# Reading an Antibody Interface with a DUF3850 Protein

The surface this antibody Fv covers spans strands, helices and loops of a bacterial DUF3850 domain-containing protein. It offers a hydrophobic patch, several basic side chains and a loop carrying an aspartate.

Target: MIHQLKVLPDYYQAVIDRRKTFEIRKNDRDFQVGDLVILKEFDGAEFTKRNAKAQITYICDYAQSEDYVVFSIKLIEIGSGRECQNVLT

Starting antibody: VH: EVQLVESGGGLVQPGGSLRLSCAASGFTLSISIIHWVRQAPGKGLEWVASIFPVMGSISYADSVKGRFTISADTSKNTAYLQMNSLRAEDTAVYYCARTSIEFPDPDLPVYFIAYWGQGTLVTVSS VL: DIQMTQSPSSLSASVGDRVTITCRASQSVYGLLAWYQQKPGKAPKLLIYSASTLQSGVPSRFSGSRSGTDFTLTISSLQPEDFATYYCQQNAYGYTFGQGTKVEIK

A model of the two together, with the target as the first chain:
Amino acid sequence: MIHQLKVLPDYYQAVIDRRKTFEIRKNDRDFQVGDLVILKEFDGAEFTKRNAKAQITYICDYAQSEDYVVFSIKLIEIGSGRECQNVLT
Amino acid sequence: EVQLVESGGGLVQPGGSLRLSCAASGFTLSISIIHWVRQAPGKGLEWVASIFPVMGSISYADSVKGRFTISADTSKNTAYLQMNSLRAEDTAVYYCARTSIEFPDPDLPVYFIAYWGQGTLVTVSS
Amino acid sequence: DIQMTQSPSSLSASVGDRVTITCRASQSVYGLLAWYQQKPGKAPKLLIYSASTLQSGVPSRFSGSRSGTDFTLTISSLQPEDFATYYCQQNAYGYTFGQGTKVEIK
């Protein structure tokens, strides 16, 4: 399954630098290990055209609330301006 | 209810070491983002360090990098700040705090610090 | 490094006054700004996040706004319990606090 997600610029930069290897998201869709996520950079008003494809590798609950889920991501592709480009694993 | 209780502050000489503790209750610390934020007497707030234990994510402010170590003990639901090579400018009240997350848009998480402990005073003086 | 500059550093006001505090970011932080209230001997208390969203339990006399890199906290009618120091904090690029604005009794 493929999920479209927004990410603020600082967090996007941290993801593509592999400094941020996780996401905390609303538990409002059925995230599963093996699913793909498209992280689309969003500056608070509009998309910046940067995006990245990643795979969910681990999922746990965010213990304070059943409304949230925490998952680990492995970066697959980095896009700029048009389409994601493959990223060597 | 969410609670954070700091302890371990005190008087220490320059170059000394001190370990602060942040005991958490009302939530599971290992799956939470925990921060240390300090405030020098009569001064403003300064972020020091953050940890997300389950993901192994740690970050430090430049002013403390290489001298301070943030850690967590999941069996005790407690975070720590090990402070080494202390300097006079490290004198402050040290707060433990926890991130809250909101979604102004269902697909956009925003992180902010909402829960704070009472603080513990560290004084670095000859 | 992002600098957060608050103005004024302090102000004196009377109960019932409209109070405005400004925070300027040295570069765009988008709308990712929080406002905190801190009373002497107490931890900071979150008032506003995302520039203009009121935290649960915060009185409606508090409001926040943004114009570019300028952010404003407004207290529409100052109450006795509002005498405190107020901090802005950006969370677009790590966590940077302003230096604070002390609101005192006139």

Every structure and binding change here comes from computation, and none has been measured. Numbering runs sequentially along each chain, with antibody residues marked heavy or light. Each step alters the template, meaning the best design so far.

## Step 1: heavy D107S

Heavy D107 in CDR-H3 pairs backbones with target K6, makes a backbone hydrogen bond to R25 and forms a salt bridge with R29. Is heavy D107S likely to gain or lose affinity?

Prediction: Likely to lose it. No reliable pose emerges, but serine cannot supply the salt bridge, a plausible cause.

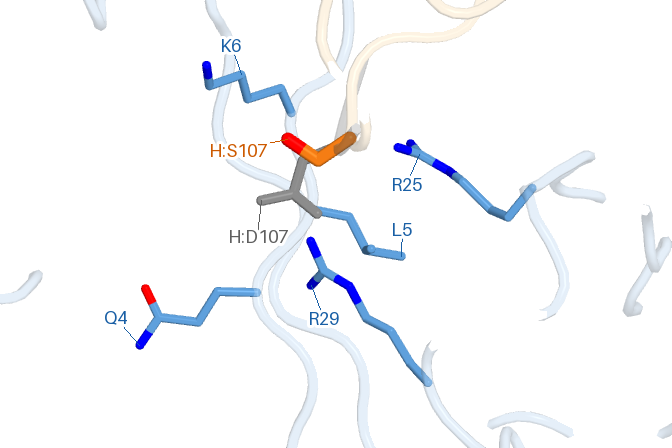
Heavy D107S near target K6, R25 and R29, with the old side chain gray, the new orange and the target blue. Each close-up shows one of several predicted models, with close polar atoms joined by dashes; the text counts only contacts that most of the models share.

## Step 2: heavy S32F + D107E + Y111R

Heavy S32 in CDR-H1 grazes target Y62 and Q64. In CDR-H3, heavy D107 engages target K6, R25 and R29, while heavy Y111 rests against target Y11 and I24. A quick check on this trio: gain, loss or wash?

Prediction: A large loss, with no dependable pose. Glutamate preserves the charge, but its effect cannot be separated from the other substitutions.

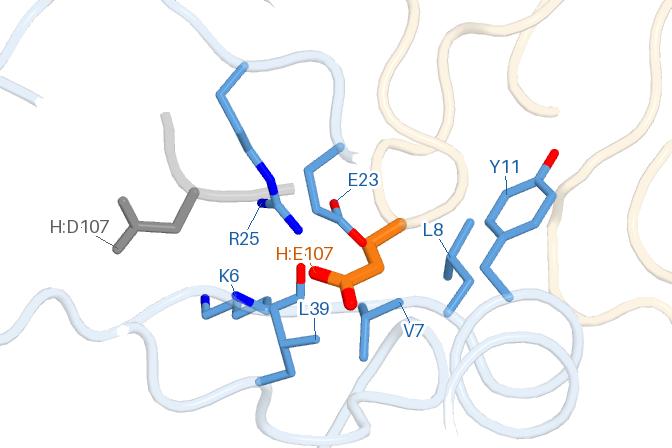
Heavy D107E overlaid on the earlier pose, near target K6, Y11 and R25.

## Step 3: heavy D107W

Tryptophan now replaces the aspartate beside target K6, R25 and R29. Does heavy D107W hold the target more tightly?

Prediction: Seemingly not; its grip loosens greatly. Its placement is uncertain, but a bulky, neutral ring probably suits this basic site poorly.

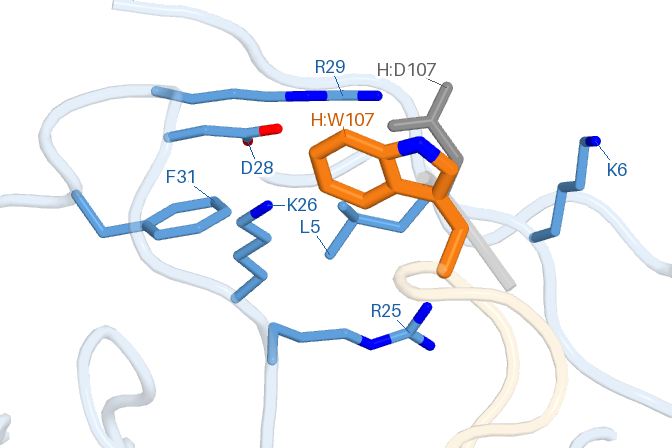
Heavy D107W among target K6, R25 and R29.

## Step 4: heavy F52V + R98N + F103I

Heavy F52 in CDR-H2 covers target F22, I24 and V70. In CDR-H3, heavy R98 brushes target Q64, and heavy F103 lies against target R25, K26 and Y68. Do these substitutions give the target a stronger partner than the template?

Prediction: No, a much weaker one, without a trustworthy pose. Removing both rings may leave gaps, though no single substitution can be blamed.

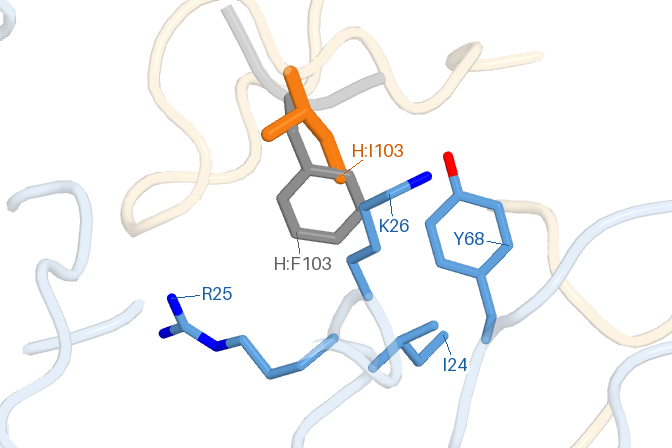
Heavy F103I beside target R25, K26 and Y68.

## Step 5: heavy T28K

Heavy T28 in CDR-H1 hydrogen-bonds to target Q64 through its backbone. In which direction, if any, does heavy T28K move binding?

Prediction: Essentially neither, so the template stays. Lysine keeps the bond, presumably because it offers the same backbone atoms.

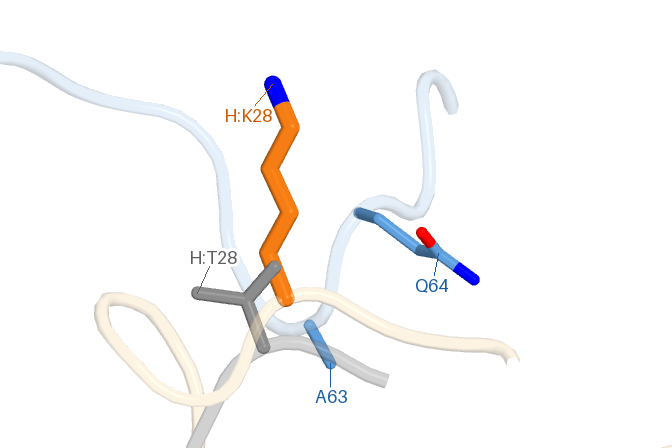
Heavy T28K beside target A63 and Q64.

## Step 6: light A92I

Light A92 in CDR-L3 only just reaches target D10. Should we expect light A92I to gain or lose affinity?

Prediction: Likely to gain, and this becomes the template. Isoleucine settles against target P9, while light Y93 leaves target D10 and heavy I101 loses its backbone bond to target Y68. The added nonpolar contact may outweigh those losses.

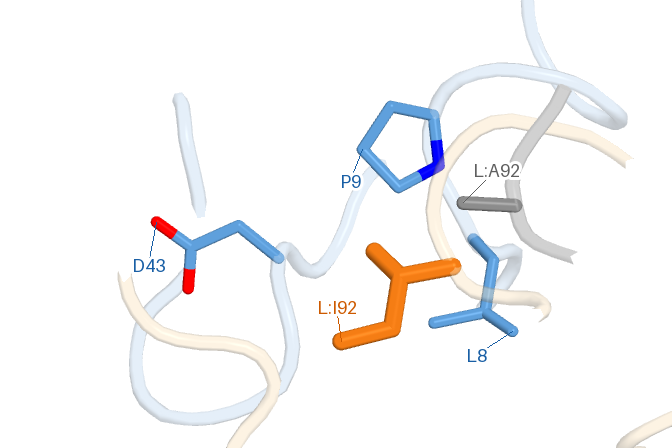
Light A92I near target L8, P9 and D43.

## Step 7: light Y30K + N91D + I92T

Light Y30 in CDR-L1 lies along target D43, G44 and A45. In CDR-L3, light N91 skims target L8 and Y11, and light I92 meets target P9. Taken together: gain, loss or wash?

Prediction: A gain, and all three enter the template. Light K30 forms a salt bridge with target D43, light D91 meets target Y11, and light T92 touches target D10. Unchanged light Y93 now reaches target A14, K20 and F22. Charge pairing and a better-seated loop may both contribute.

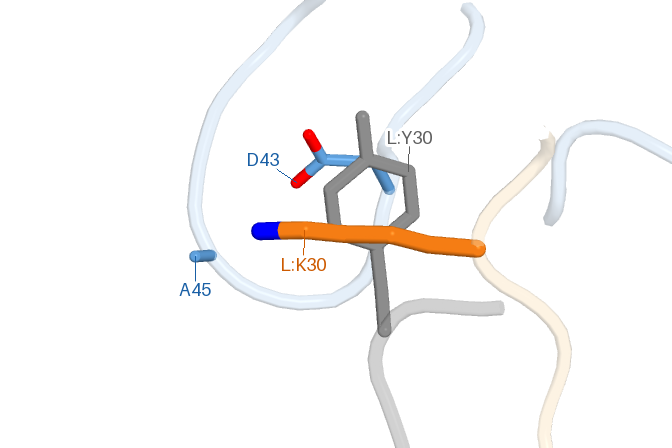
Light Y30K near target D43 and A45, with the old binder overlaid on the new pose.

## Step 8: heavy I33V

Heavy I33 in CDR-H1 presses against target F22. Does heavy I33V hold on more tightly?

Prediction: Seemingly not; its grip loosens. Valine scarcely reaches that ring, and heavy I31 loses contact with target Q64. The shorter side chain probably fills the space less well.

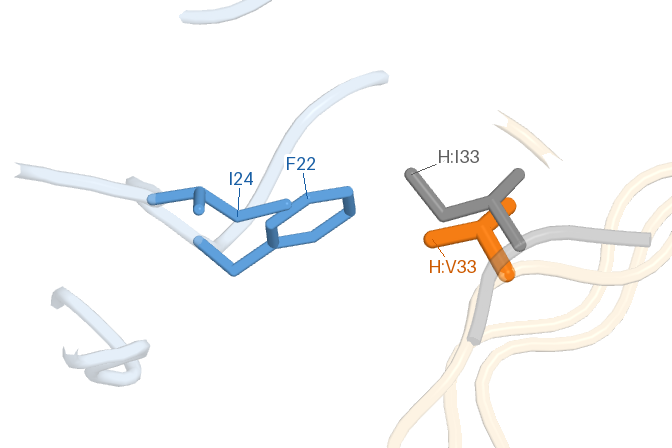
Heavy I33V beside target F22 and I24.

## Step 9: heavy I31N + heavy I101L + light G31S

Heavy I31 in CDR-H1 touches target A63 and Q64, and heavy I101 in CDR-H3 touches target I24 and Y62. Light G31 in CDR-L1 has no consistent contact. Would this combination make a stronger partner?

Prediction: No, an equivalent one, and it is not kept. Heavy N31 hydrogen-bonds to the backbone of target D61 and A63, heavy L101 keeps isoleucine's contacts, and light S31 stays unengaged. The new bonds may merely repay the cost of burying a polar group.

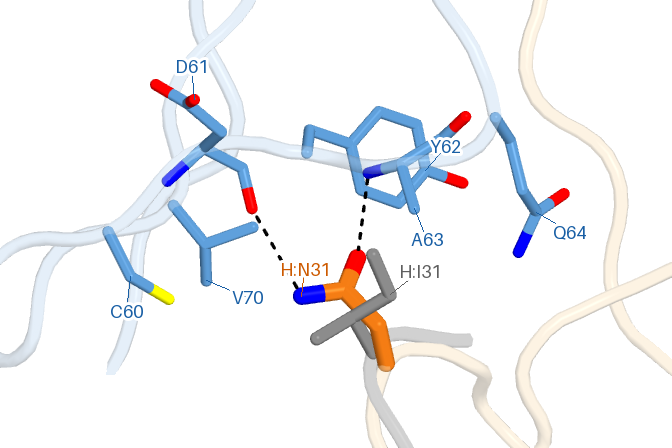
Heavy I31N near target D61, Y62 and A63.

## Step 10: heavy S57A + heavy Y111R + light T92L

Heavy S57 in CDR-H2 touches target F22, heavy Y111 contacts and hydrogen-bonds to target Y11 and K20, and light T92 meets target D10. Which way does binding move when all three change?

Prediction: Sharply downward, with no settled pose. Arginine near target K20 could be repelled. Heavy Y111R also features in step 2's loss, but neither step isolates it.

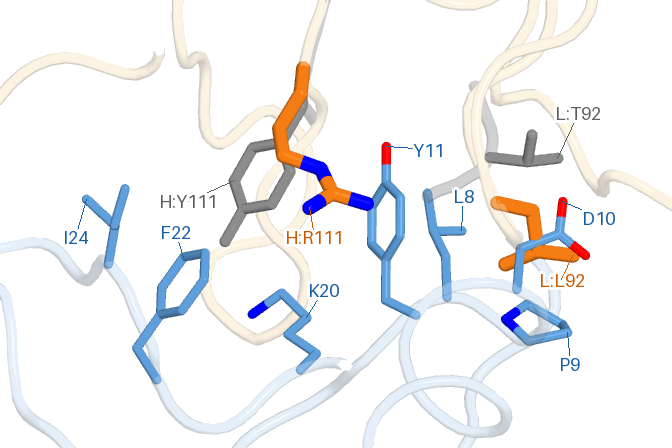
Heavy Y111R + light T92L overlaid on the earlier pose, near target D10, Y11 and K20.

## Step 11: heavy T28F

In this template, heavy T28 hydrogen-bonds to target Q64. Is heavy T28F likely to gain or lose affinity?

Prediction: Likely to lose it. Phenylalanine finds no lasting contact, whereas threonine and lysine both bond to target Q64, which may explain the difference. Farther away, light K30 gains target P9, but light T92 leaves target D10 and light D91 sits near that residue's like charge.

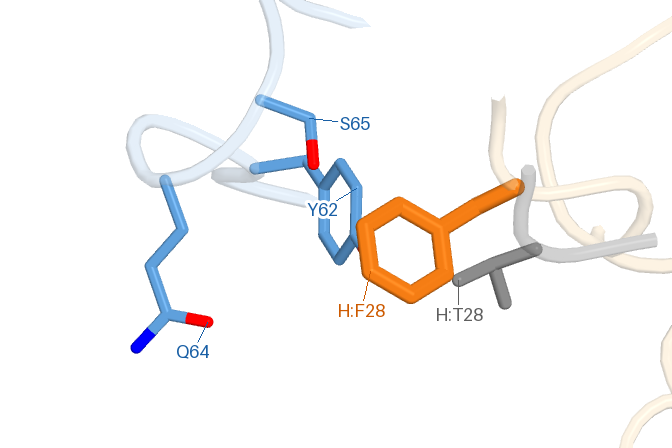
Heavy T28F near target Y62, Q64 and S65.

## Step 12: heavy L108G + light K30Y + light Y93F

Heavy L108 in CDR-H3 nestles among target K6, V7, L8 and F42. Light K30 pairs with target D43, and light Y93 covers target A14, R19, K20 and F22. What is the quick verdict: gain, loss or wash?

Prediction: A large loss, and the pose is unresolved. The leucine side chain, a salt bridge and a hydroxyl disappear together, so any could contribute.

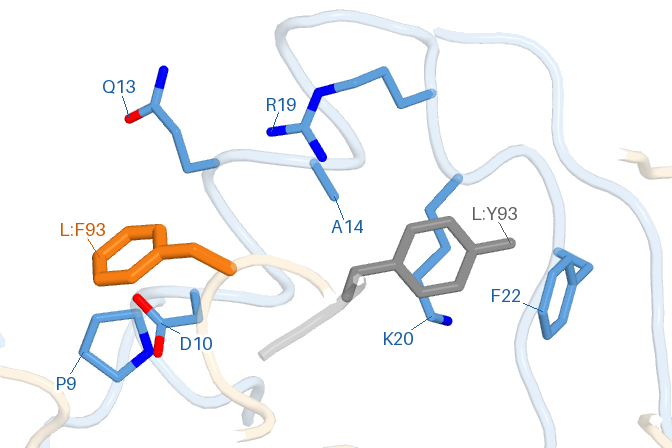
Light Y93F overlaid on the earlier pose, near target A14, R19, K20 and F22.

## Step 13: heavy D107G

Heavy D107 still engages target K6 and R25 through its backbone and R29 through its charge. Does heavy D107G grip more tightly?

Prediction: Seemingly not; its hold is far looser, with no convincing pose. Glycine removes the charge and may also leave the loop too flexible for steady backbone pairing.

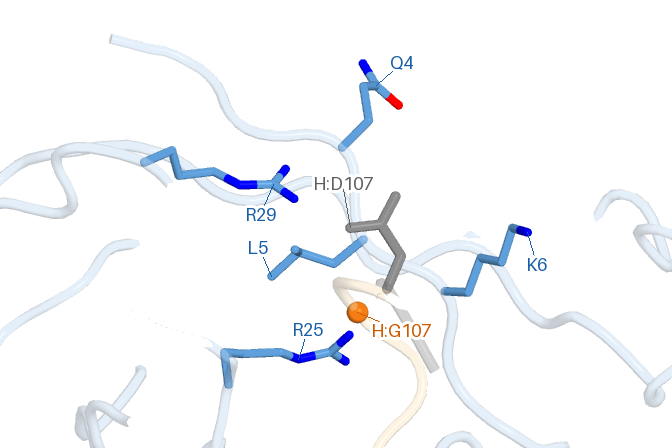
Heavy D107G overlaid on the earlier pose, near target K6, R25 and R29.

## Step 14: heavy F52Y

Heavy F52 sits on target F22, I24 and V70, and tyrosine adds a hydroxyl to its ring. Does heavy F52Y offer a stronger partner than the template?

Prediction: No, a weaker one. The ring keeps the same neighbors, so the contacts do not explain the loss. Perhaps the hydroxyl is costly to bury here.

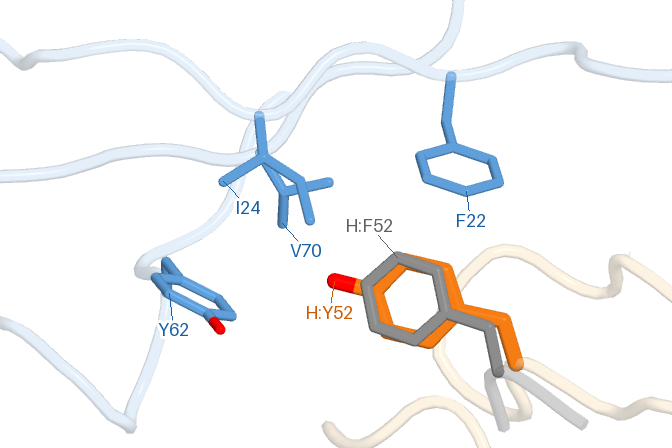
Heavy F52Y against target F22, I24 and V70.

## Step 15: heavy F52Y + heavy D107L + light Y93G

Heavy F52 covers the hydrophobic patch, heavy D107 engages the basic site, and light Y93 spans target A14, R19, K20 and F22. In which direction do these substitutions take binding?

Prediction: Steeply downward, without a reliable pose. Heavy F52Y is unfavorable alone, and losing the aspartate and the light-chain ring probably adds to the cost.

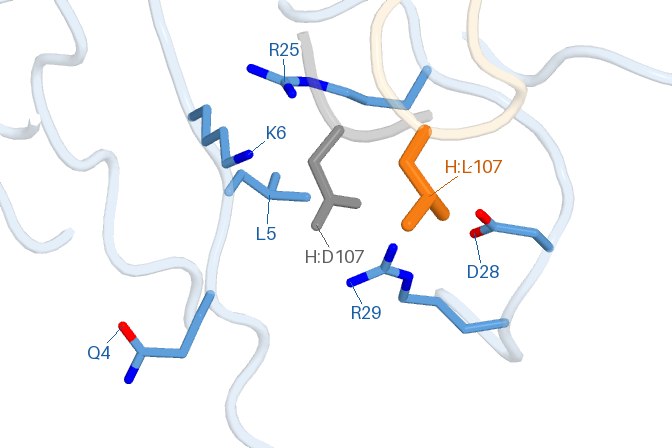
Heavy D107L overlaid on the earlier pose, near target K6, R25 and R29.

## Step 16: heavy T99D + heavy D105S + light T92E

In CDR-H3, heavy T99 has no stable target contact, while heavy D105 forms a salt bridge with target K6. Light T92 touches target D10. Is this variant likely to gain or lose affinity?

Prediction: Likely to lose a great deal, and its placement is uncertain. The missing salt bridge and a new acid beside target D10 are plausible causes, neither tested alone.

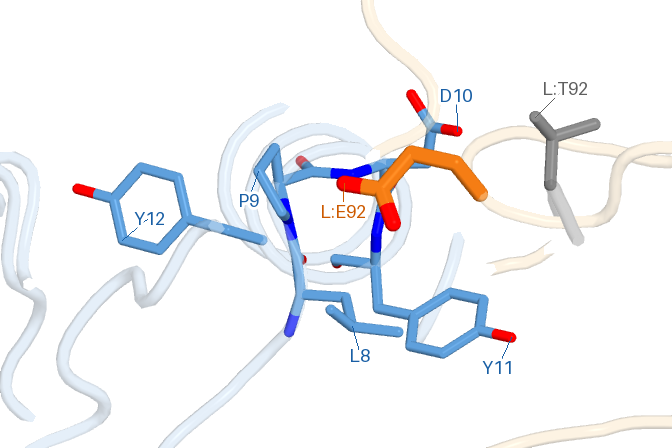
Light T92E overlaid on the earlier pose, near target P9, D10 and Y11.

## Step 17: heavy P109S

Heavy P109 in CDR-H3 leans on target R25. A quick check on heavy P109S: gain, loss or wash?

Prediction: A large gain, and serine joins the template. It hydrogen-bonds to the backbone of target I24. New backbone bonds also link heavy P106 to target R29 and light G31 to target D43, although heavy L108 loses target V7. Serine can donate hydrogen bonds where proline cannot, and may let the loop settle more comfortably.

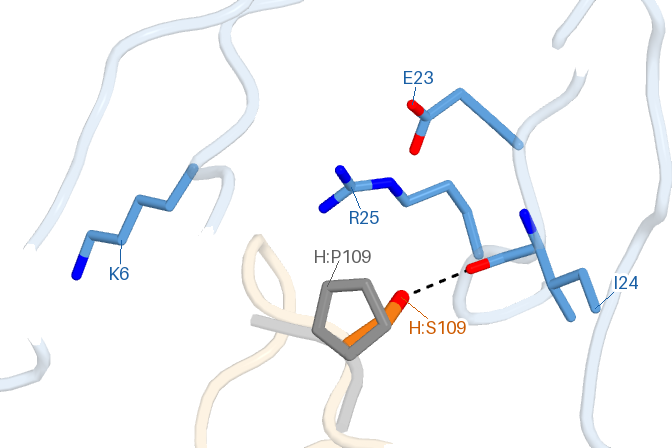
Heavy P109S beside target I24 and R25.

## Step 18: heavy I33F + light T92L + light Y93N

Heavy I33 touches target F22. Light T92 and Y93 make backbone bonds to target Y11 and D10 respectively, and the tyrosine spreads over target Y11, A14, R19, K20 and F22. Does this variant hold on more tightly?

Prediction: Seemingly not; its grip loosens greatly. Heavy F33 still meets target F22 and light L92 touches target D10 and Y11, but light N93 only grazes target R19. Both backbone bonds vanish, as do bonds from light G31 and R66 to target D43. Losing the tyrosine is a plausible cause, though it is not isolated.

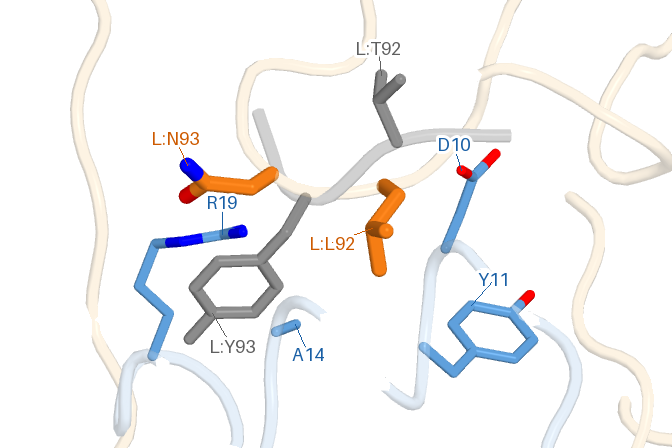
Light Y93N + T92L near target D10, Y11, A14 and R19, with the old binder overlaid on the new pose.

## What the target wants

The best design comes from step 17 and carries heavy P109S with light Y30K + N91D + A92T. It is predicted to bind far better than the start, through a confidently modelled interface.

Final antibody: VH: EVQLVESGGGLVQPGGSLRLSCAASGFTLSISIIHWVRQAPGKGLEWVASIFPVMGSISYADSVKGRFTISADTSKNTAYLQMNSLRAEDTAVYYCARTSIEFPDPDLSVYFIAYWGQGTLVTVSS VL: DIQMTQSPSSLSASVGDRVTITCRASQSVKGLLAWYQQKPGKAPKLLIYSASTLQSGVPSRFSGSRSGTDFTLTISSLQPEDFATYYCQQDTYGYTFGQGTKVEIK

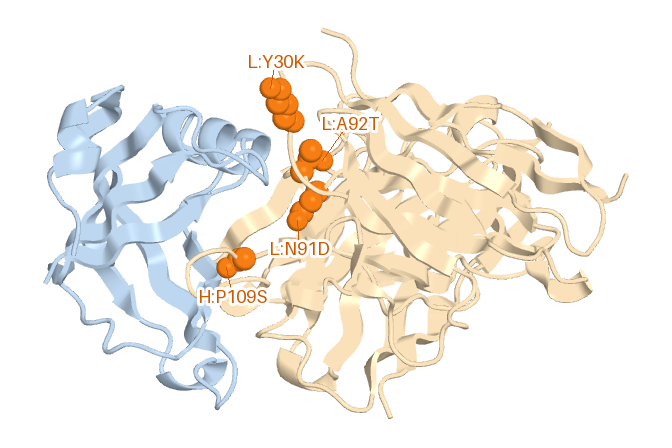
The final complex, with the target pale blue, the binder pale orange and side chains that differ from the start as orange spheres.

The predictions favor a CDR-H3 that matches both the target's charge and its backbone. The clearest evidence supports aspartate at heavy 107, facing target K6, R25 and R29, and serine at heavy 109, bonding to target I24. On the hydrophobic patch around target F22, they favor phenylalanine at heavy 52 and isoleucine at heavy 33.

Support for keeping acidic heavy D105, nonpolar heavy L108, and the rings of heavy F103, heavy Y111 and light Y93 comes only from contacts and combined substitutions. Light K30, D91 and T92 are likewise favored as a group, facing target D43, Y11 and D10.

Heavy 28 accepts threonine or lysine, but the predictions discourage phenylalanine there. They also argue against neutralizing heavy 107, shortening heavy 33 or adding a hydroxyl at heavy 52.